Engineer: The target is an aldolase from Alphaproteobacteria: MSFDDRKKASEKKFEMDQQSMFKIEARASKLIGAWAAEKMGLEGDAIAEYAKEVVVANLDEPGYDDVKRKLMGDFSEYEVSVSEHEIDHMIIKFVEMATEQVLQDTKG

The starting binder is a nanobody, numbered sequentially along its chain: EVKLVESGGGLVQPGGSLRLSCAASGSLSDFLSVGWYRQTPGKQRDLVADIFVNGRTNYGDSVKGRFTISRDNTKNTVYLQMNSLKPEDTAVYYCYGLDFGLDEYWGQGTQVTVSS

Here is the predicted structure of the unmutated complex.
């Protein structure tokens, strides 16, 4: 196996991992947003619209710090009593769910 | 049913410029990202450029500095300005969209040929 073969294999794996990670983050942010919308008492189309806002908030940086800041601000505005610890816990839970869903979609 | 329609392809000399357009049948605000891939015969589609709903952009390494992606939400159109074109840019260019449900949308493609 030549050096070029190793480099090509590594680049291909890296590219797939980045695409999967992006889809996982987007899916997780959508799930987190729907959960948060329900905590704020939103109903119907408003749930989906809030979930979109959370997905967009996640686009600024990798990870979920922007999502967490948005939720904390919005929960404060809506007088929702959810601790930072519970938000952290739910993020972990939804990331796990999103990972399973994205991997299931790519098995096709 | 959302559709993406490309235009602006054609034959151009090396060093020349082309501008591709992609018209969406719905609102661009319904897409998390939109952009362009290209494909040469026998190879997989490669990312050329994309632009997210928040304005962030990504470019393939081989086109960085030469191509510019932009969007016009009032016209529901995404543009790819291609400058300093090289023969290796010859490909079918596909418009691509990713909605908030993570469903993917592809146009039918437009041929770009760069040759003397």
């Amino acid at each position: 196996m030549s050096f070029d073969d190793r480099k090509k294999a590594s680049e291909k794996k890296f590219e797939m991992d980045q695409q999967s990670m992006f889809k996982i983050e987007a899916r997780a942010s959508k799930l987190i947003g729907a959960w948060a919308a329900e905590k704020m008492g939103l109903e119907g189309d408003a749930i989906a619209e809030y979930a979109k806002e959370v997905v967009v908030a996640n686009l600024d940086e990798p990870g979920y710090d922007d999502v967490k800041r948005k939720l904390m601000g919005d929960f404060s505005e809506y007088e929702v009593s959810v601790s930072e610890h519970e938000i952290d816990h739910m993020i972990i839970k939804f990331v796990e769910m999103a990972t399973e869903q994205v991997l299931q979609d790519t098995k096709g | 049913e959302v559709k993406l329609v490309e235009s602006g392809g054609g034959l151009v000399q090396p060093g020349g410029s082309l501008r591709l357009s992609c018209a969406a049948s719905g609102s661009l605000s319904d897409f998390l990202s939109v952009g362009w891939y290209r494909q040469t015969p026998g190879k997989q589609r490669d990312l050329v450029a994309d632009i997210f709903v928040n304005g962030r952009t990504n470019y393939g390494d081989s086109v960085k500095g030469r191509f510019t992606i932009s969007r016009d939400n009032t016209k529901n159109t995404v543009y790819l300005q291609m400058n300093s074109l090289k023969p290796e840019d010859t490909a079918v260019y596909y418009c691509y969209g990713l909605d908030f449900g993570l469903d993917e949308y592809w146009g039918q493609g437009t041929q770009v040929t760069v040759s003397s």

What does the site look like?

Analyst: It is mostly helical. The target offers hydrophobic Phe22, Ala26, Val55, Val56 and Leu59, alongside Gln19, basic Lys23, Arg27, Lys30 and Lys52, and Asp60 in a loop. All structures and binding effects here are computed, not measured. Each mutant is compared with the reference, the best design so far.

Engineer: Take L102I, in the binder's CDR3. Leu102 rests against the target's Arg27.

Analyst: The mutation is predicted to be neutral, so the reference stands. Ile102 also touches the target's Lys23 and Ala26, but a similarly sized aliphatic group apparently adds little.

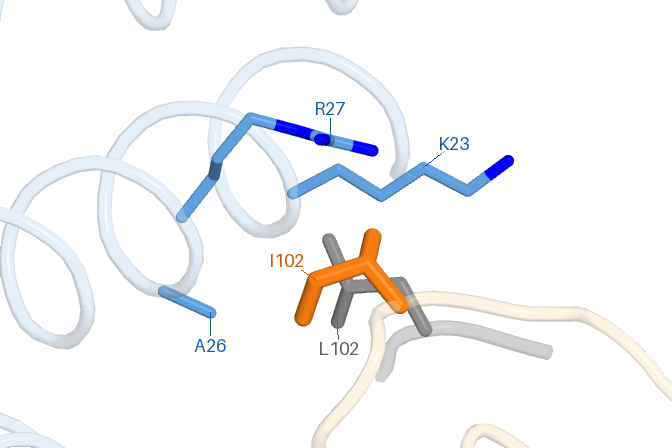
L102I beside target Lys23, Ala26 and Arg27, with the old side chain gray, the new one orange and target residues blue. In every panel, a dashed line is a polar contact in that particular model; the description keeps to bonds found in a majority of the models.

Engineer: And L102F, replacing that same leucine against Arg27?

Analyst: That is predicted to be advantageous and becomes the reference. Phe102 spans the target's Ala26, Arg27 and Lys30. Its broad ring probably suits the hydrocarbon stems of those basic side chains.

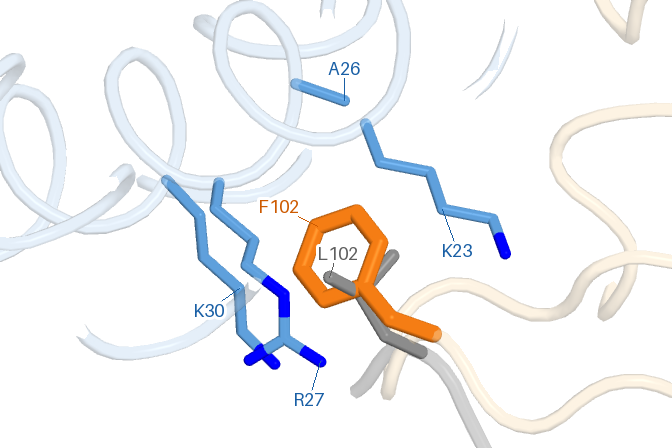
L102F with target Lys23, Ala26, Arg27 and Lys30.

Engineer: What about Y96S/F100W/F102Y? Besides Phe102's contacts, the binder's Tyr96 grazes Lys23, while Phe100 packs against Lys52, Val55 and Val56 and hydrogen-bonds to Lys30 through its backbone.

Analyst: The combination is predicted to be severely damaging. No reliable binding arrangement emerges, so contacts cannot show which mutation is responsible.

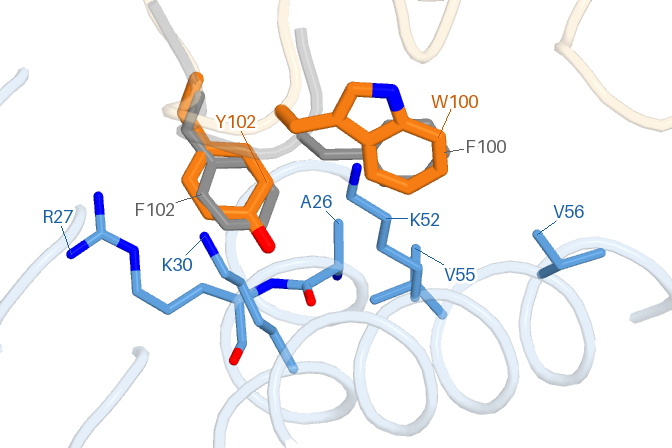
F100W and F102Y with target Ala26, Arg27, Lys30, Lys52, Val55 and Val56.

Engineer: In CDR1, the binder's Ser33 has no consistent target contact. What does S33Q do?

Analyst: The prediction is strongly advantageous, and Gln33 joins the reference. It hydrogen-bonds to the target's Gln19 and leans on Phe22, while the binder's Leu98 gains contact with Lys23. Glutamine's length likely carries a polar group across a gap serine cannot span.

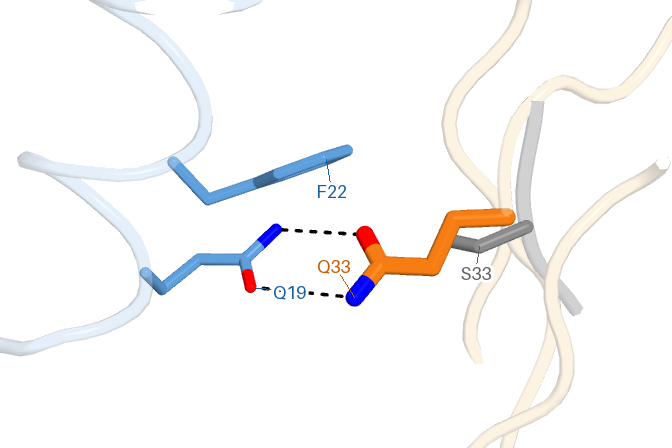
S33Q with target Gln19 and Phe22.

Engineer: Consider R56G/Y96R/F102T. The binder's Arg56 hydrogen-bonds to Leu59's backbone, Tyr96 now bonds to Gln19, and Phe102 covers Ala26, Arg27 and Lys30.

Analyst: Together they are predicted to be very damaging. Gly56 loses steady contact, Arg96 puts positive charge near the target's Lys23, and Thr102 touches Lys23 and hydrogen-bonds to Arg27. Gln33's contacts and Phe100's backbone bond also vanish. Repulsion and lost packing may both contribute.

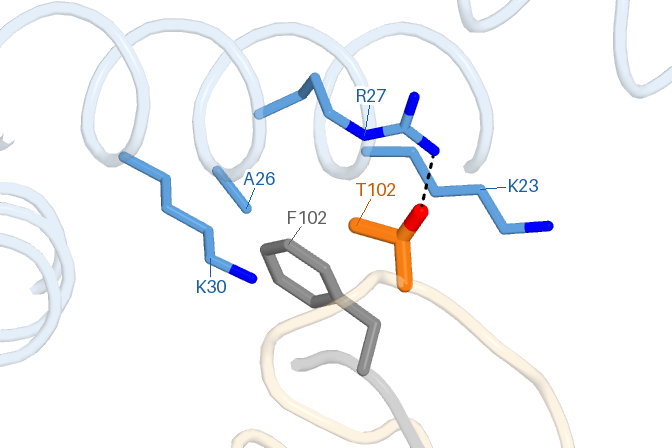
F102T with target Lys23, Ala26, Arg27 and Lys30.

Engineer: How about Q33L? The binder's Gln33 contacts Gln19 and Phe22.

Analyst: It is predicted to be highly damaging. Leu33 still touches Phe22 but cannot hydrogen-bond to Gln19, which suggests the amide supplies much of glutamine's benefit.

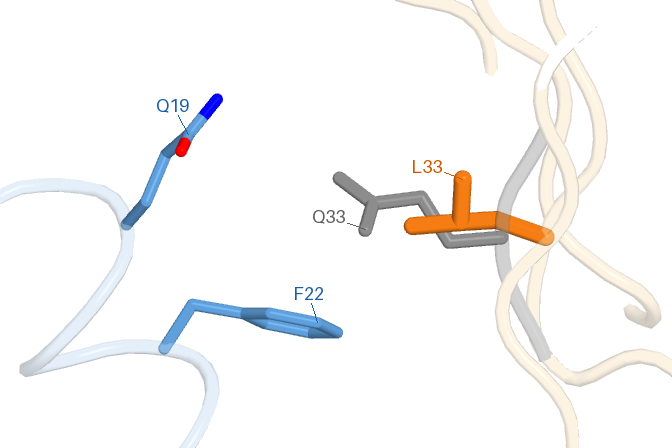
Q33L with target Gln19 and Phe22.

Engineer: The binder's Glu104 forms a salt bridge with Lys23. What happens with E104D?

Analyst: The shorter acid is predicted to be tolerated, without displacing the reference. Asp104 keeps the bridge, although Gln33's contact with Phe22 and Arg56's bond to Leu59 drop out. The charge seems to matter more than the length.

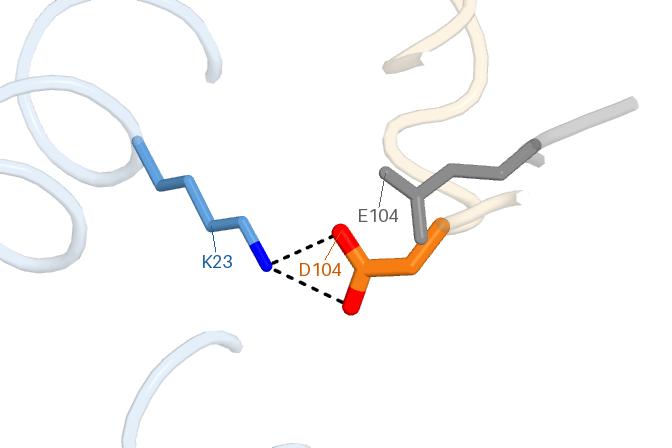
E104D with target Lys23.

Engineer: And L32D/L98P/F100W? The binder's Leu32 sits against Phe22, Val55 and Leu59, Leu98 against Phe22 and Lys23, and Phe100 against Lys52, Val55 and Val56.

Analyst: This mutant is predicted to be severely damaging, and its placement is uncertain. Burying an acid against hydrophobic residues could be costly, as could proline's backbone constraint or tryptophan's bulk.

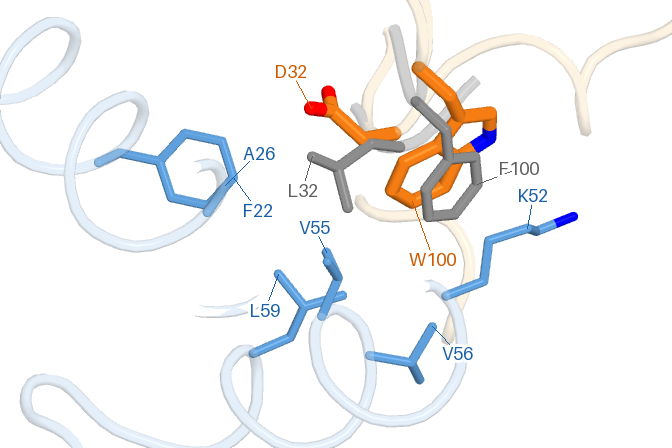
F100W and L32D overlaid on the reference pose, with target Phe22, Val55, Val56 and Leu59.

Engineer: L32F/L98I/G101R changes the same leucines around Phe22, plus the binder's Gly101, which only brushes Lys30.

Analyst: The predicted effect is heavily damaging, with no dependable model of the complex. Crowding near Phe22 or repulsion between Arg101 and the target's Lys30 is conceivable, but unresolved.

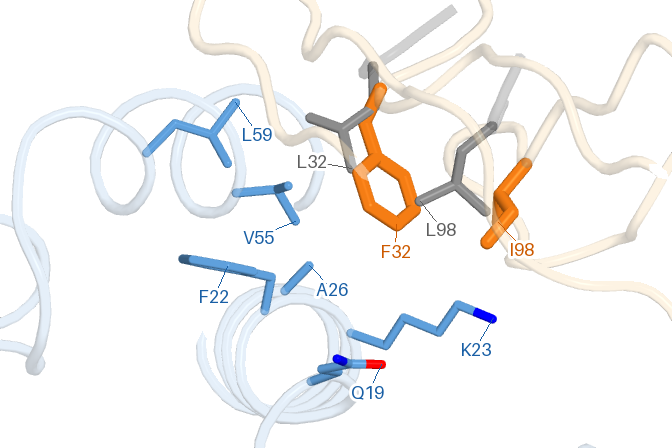
L32F and L98I with target Phe22, Lys23, Val55 and Leu59.

Engineer: What of R56H/L98I/F102L? The binder's Arg56 bonds to Leu59, Leu98 touches Phe22 and Lys23, and Phe102 extends from Ala26 to Lys30.

Analyst: That set is predicted to be very damaging. His56 makes no lasting contact, Ile98 loses Lys23, Leu102 loses Lys30, and Phe100's backbone bond to Lys30 disappears. The loss at 102 fits the earlier preference for phenylalanine, though the others may add to it.

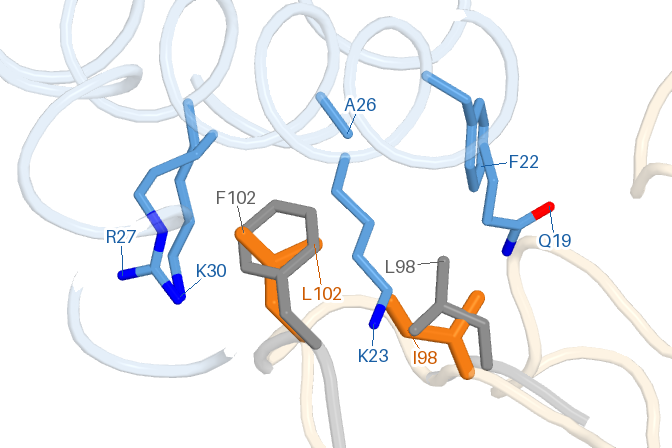
F102L and L98I with target Phe22, Lys23, Ala26, Arg27 and Lys30.

Engineer: Take L32T/L98F/F102Y, changing the binder's leucines on Phe22 and its ring on Ala26, Arg27 and Lys30.

Analyst: These are predicted to be strongly damaging together. The binder has no convincing position on the target, leaving the cause unexplained.

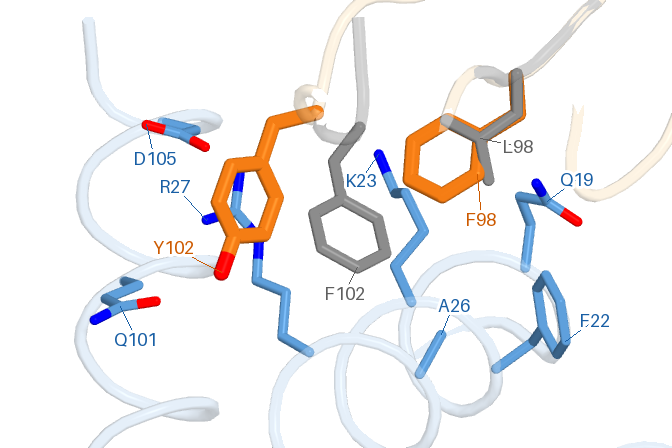
F102Y and L98F overlaid on the reference pose, with target Phe22, Lys23, Ala26 and Arg27.

Engineer: In CDR2, the binder's Phe52 lies against Phe22 and Leu59. What about F52I?

Analyst: It is predicted to be tolerated, and the reference stays. Ile52 keeps both partners, though Leu98 loses Lys23. This position apparently does not need an aromatic ring.

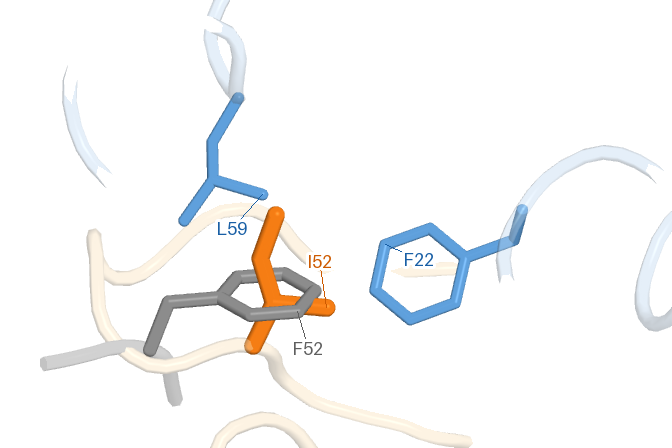
F52I with target Phe22 and Leu59.

Engineer: And Y96R/F100G/F102V? These replace the binder's Tyr96, bonded to Gln19, and its CDR3 phenylalanines, against Val55 and Val56 on one side and Ala26 and Arg27 on the other.

Analyst: The prediction is severely damaging, and the binding geometry is unclear. Removing so much aromatic surface while adding positive charge near a basic site is a plausible cause.

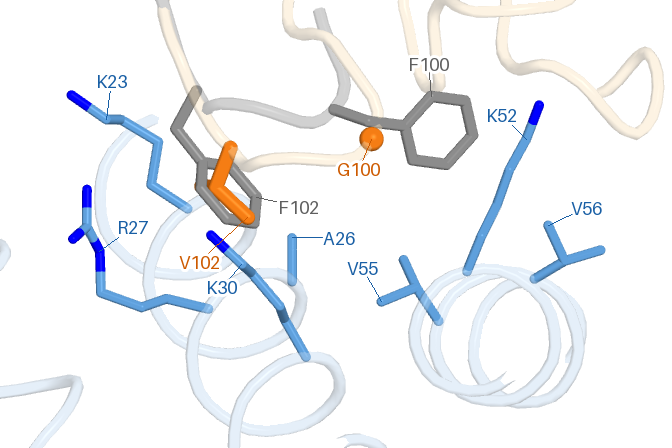
F102V and F100G with target Ala26, Arg27, Lys30, Lys52, Val55 and Val56.

Engineer: How does L32I/F52I/F100Q fare? The binder's Leu32 and Phe52 share Phe22 and Leu59, Leu32 also meets Val55, and Phe100 covers Lys52, Val55 and Val56.

Analyst: It is predicted to be highly damaging. Both isoleucines retain only Phe22. Gln100 keeps Lys52 and the backbone bond to Lys30 but loses the valines, and the binder's Asn54 switches its hydrogen bond from Asp60 to Leu59's backbone. Since F52I alone is tolerated, the other mutations or the combination probably cause the harm by uncovering the hydrophobic patch.

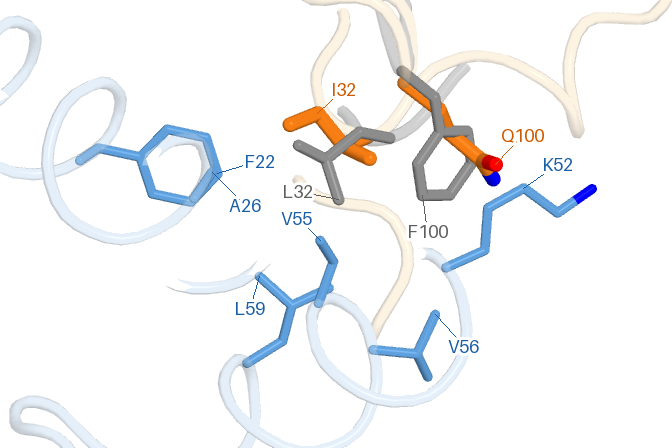
F100Q and L32I with target Phe22, Lys52, Val55, Val56 and Leu59.

Engineer: Consider L32F/F102L/E104Y, altering the binder's leucine on that patch, its ring beside Arg27 and its salt bridge to Lys23.

Analyst: This is predicted to be very damaging, with no trustworthy binding mode. Tyrosine cannot form the salt bridge and leucine is already less favored at 102, but their shares cannot be separated from that of L32F.

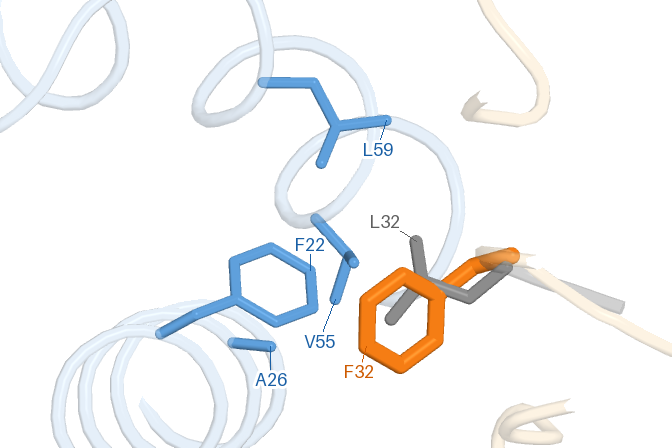
L32F overlaid on the reference pose, with target Phe22, Ala26, Val55 and Leu59.

Engineer: What about V34T/F52L/E104D? The binder's Val34 has no stable target contact, Phe52 touches Phe22 and Leu59, and Glu104 pairs with Lys23.

Analyst: The combination is predicted to be advantageous and becomes the reference. Leu52 and Asp104 keep the same partners, and Thr34 likewise makes no steady contact. The contacts do not explain the gain, and no single mutation can be credited.

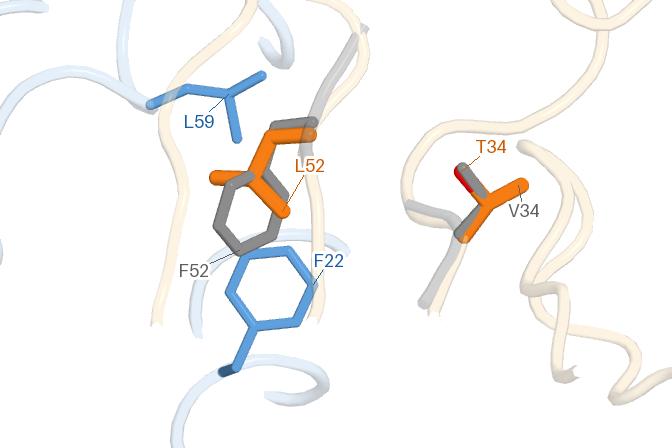
F52L and V34T with target Phe22 and Leu59.

Engineer: Which design is best overall?

Analyst: That one, carrying S33Q/V34T/F52L/F102F's parent mutation L102F and E104D. Its modelled interface is confident, and it is predicted to be far better than the start: EVKLVESGGGLVQPGGSLRLSCAASGSLSDFLQTGWYRQTPGKQRDLVADILVNGRTNYGDSVKGRFTISRDNTKNTVYLQMNSLKPEDTAVYYCYGLDFGFDDYWGQGTQVTVSS

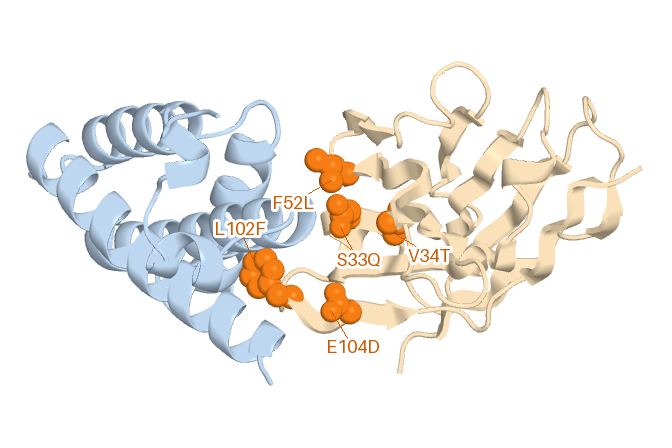
The final complex, with the target pale blue, the binder pale orange and side chains that differ from the start as orange spheres.

Engineer: So what does this target want from a binder?

Analyst: The predictions favor hydrophobic cover for the target's Phe22, Val55, Val56 and Leu59, supplied by the binder's Leu32, Leu98, Phe100 and an aliphatic or aromatic residue at 52. Phenylalanine is preferred at 102, across Ala26, Arg27 and Lys30. Around that core, they favor binder Gln33 hydrogen-bonding to Gln19, with Tyr96 alongside, and an acid at 104 for Lys23. The binder's Asn54 and Arg56 hydrogen-bond to Asp60 in the final model.

The clearest thing to avoid is losing the hydrogen bond at 33. The predictions also disfavor mutants that alter binder positions 32, 98 or 100, or add positive charge near Lys23 or Lys30, though that evidence comes only from combined mutations.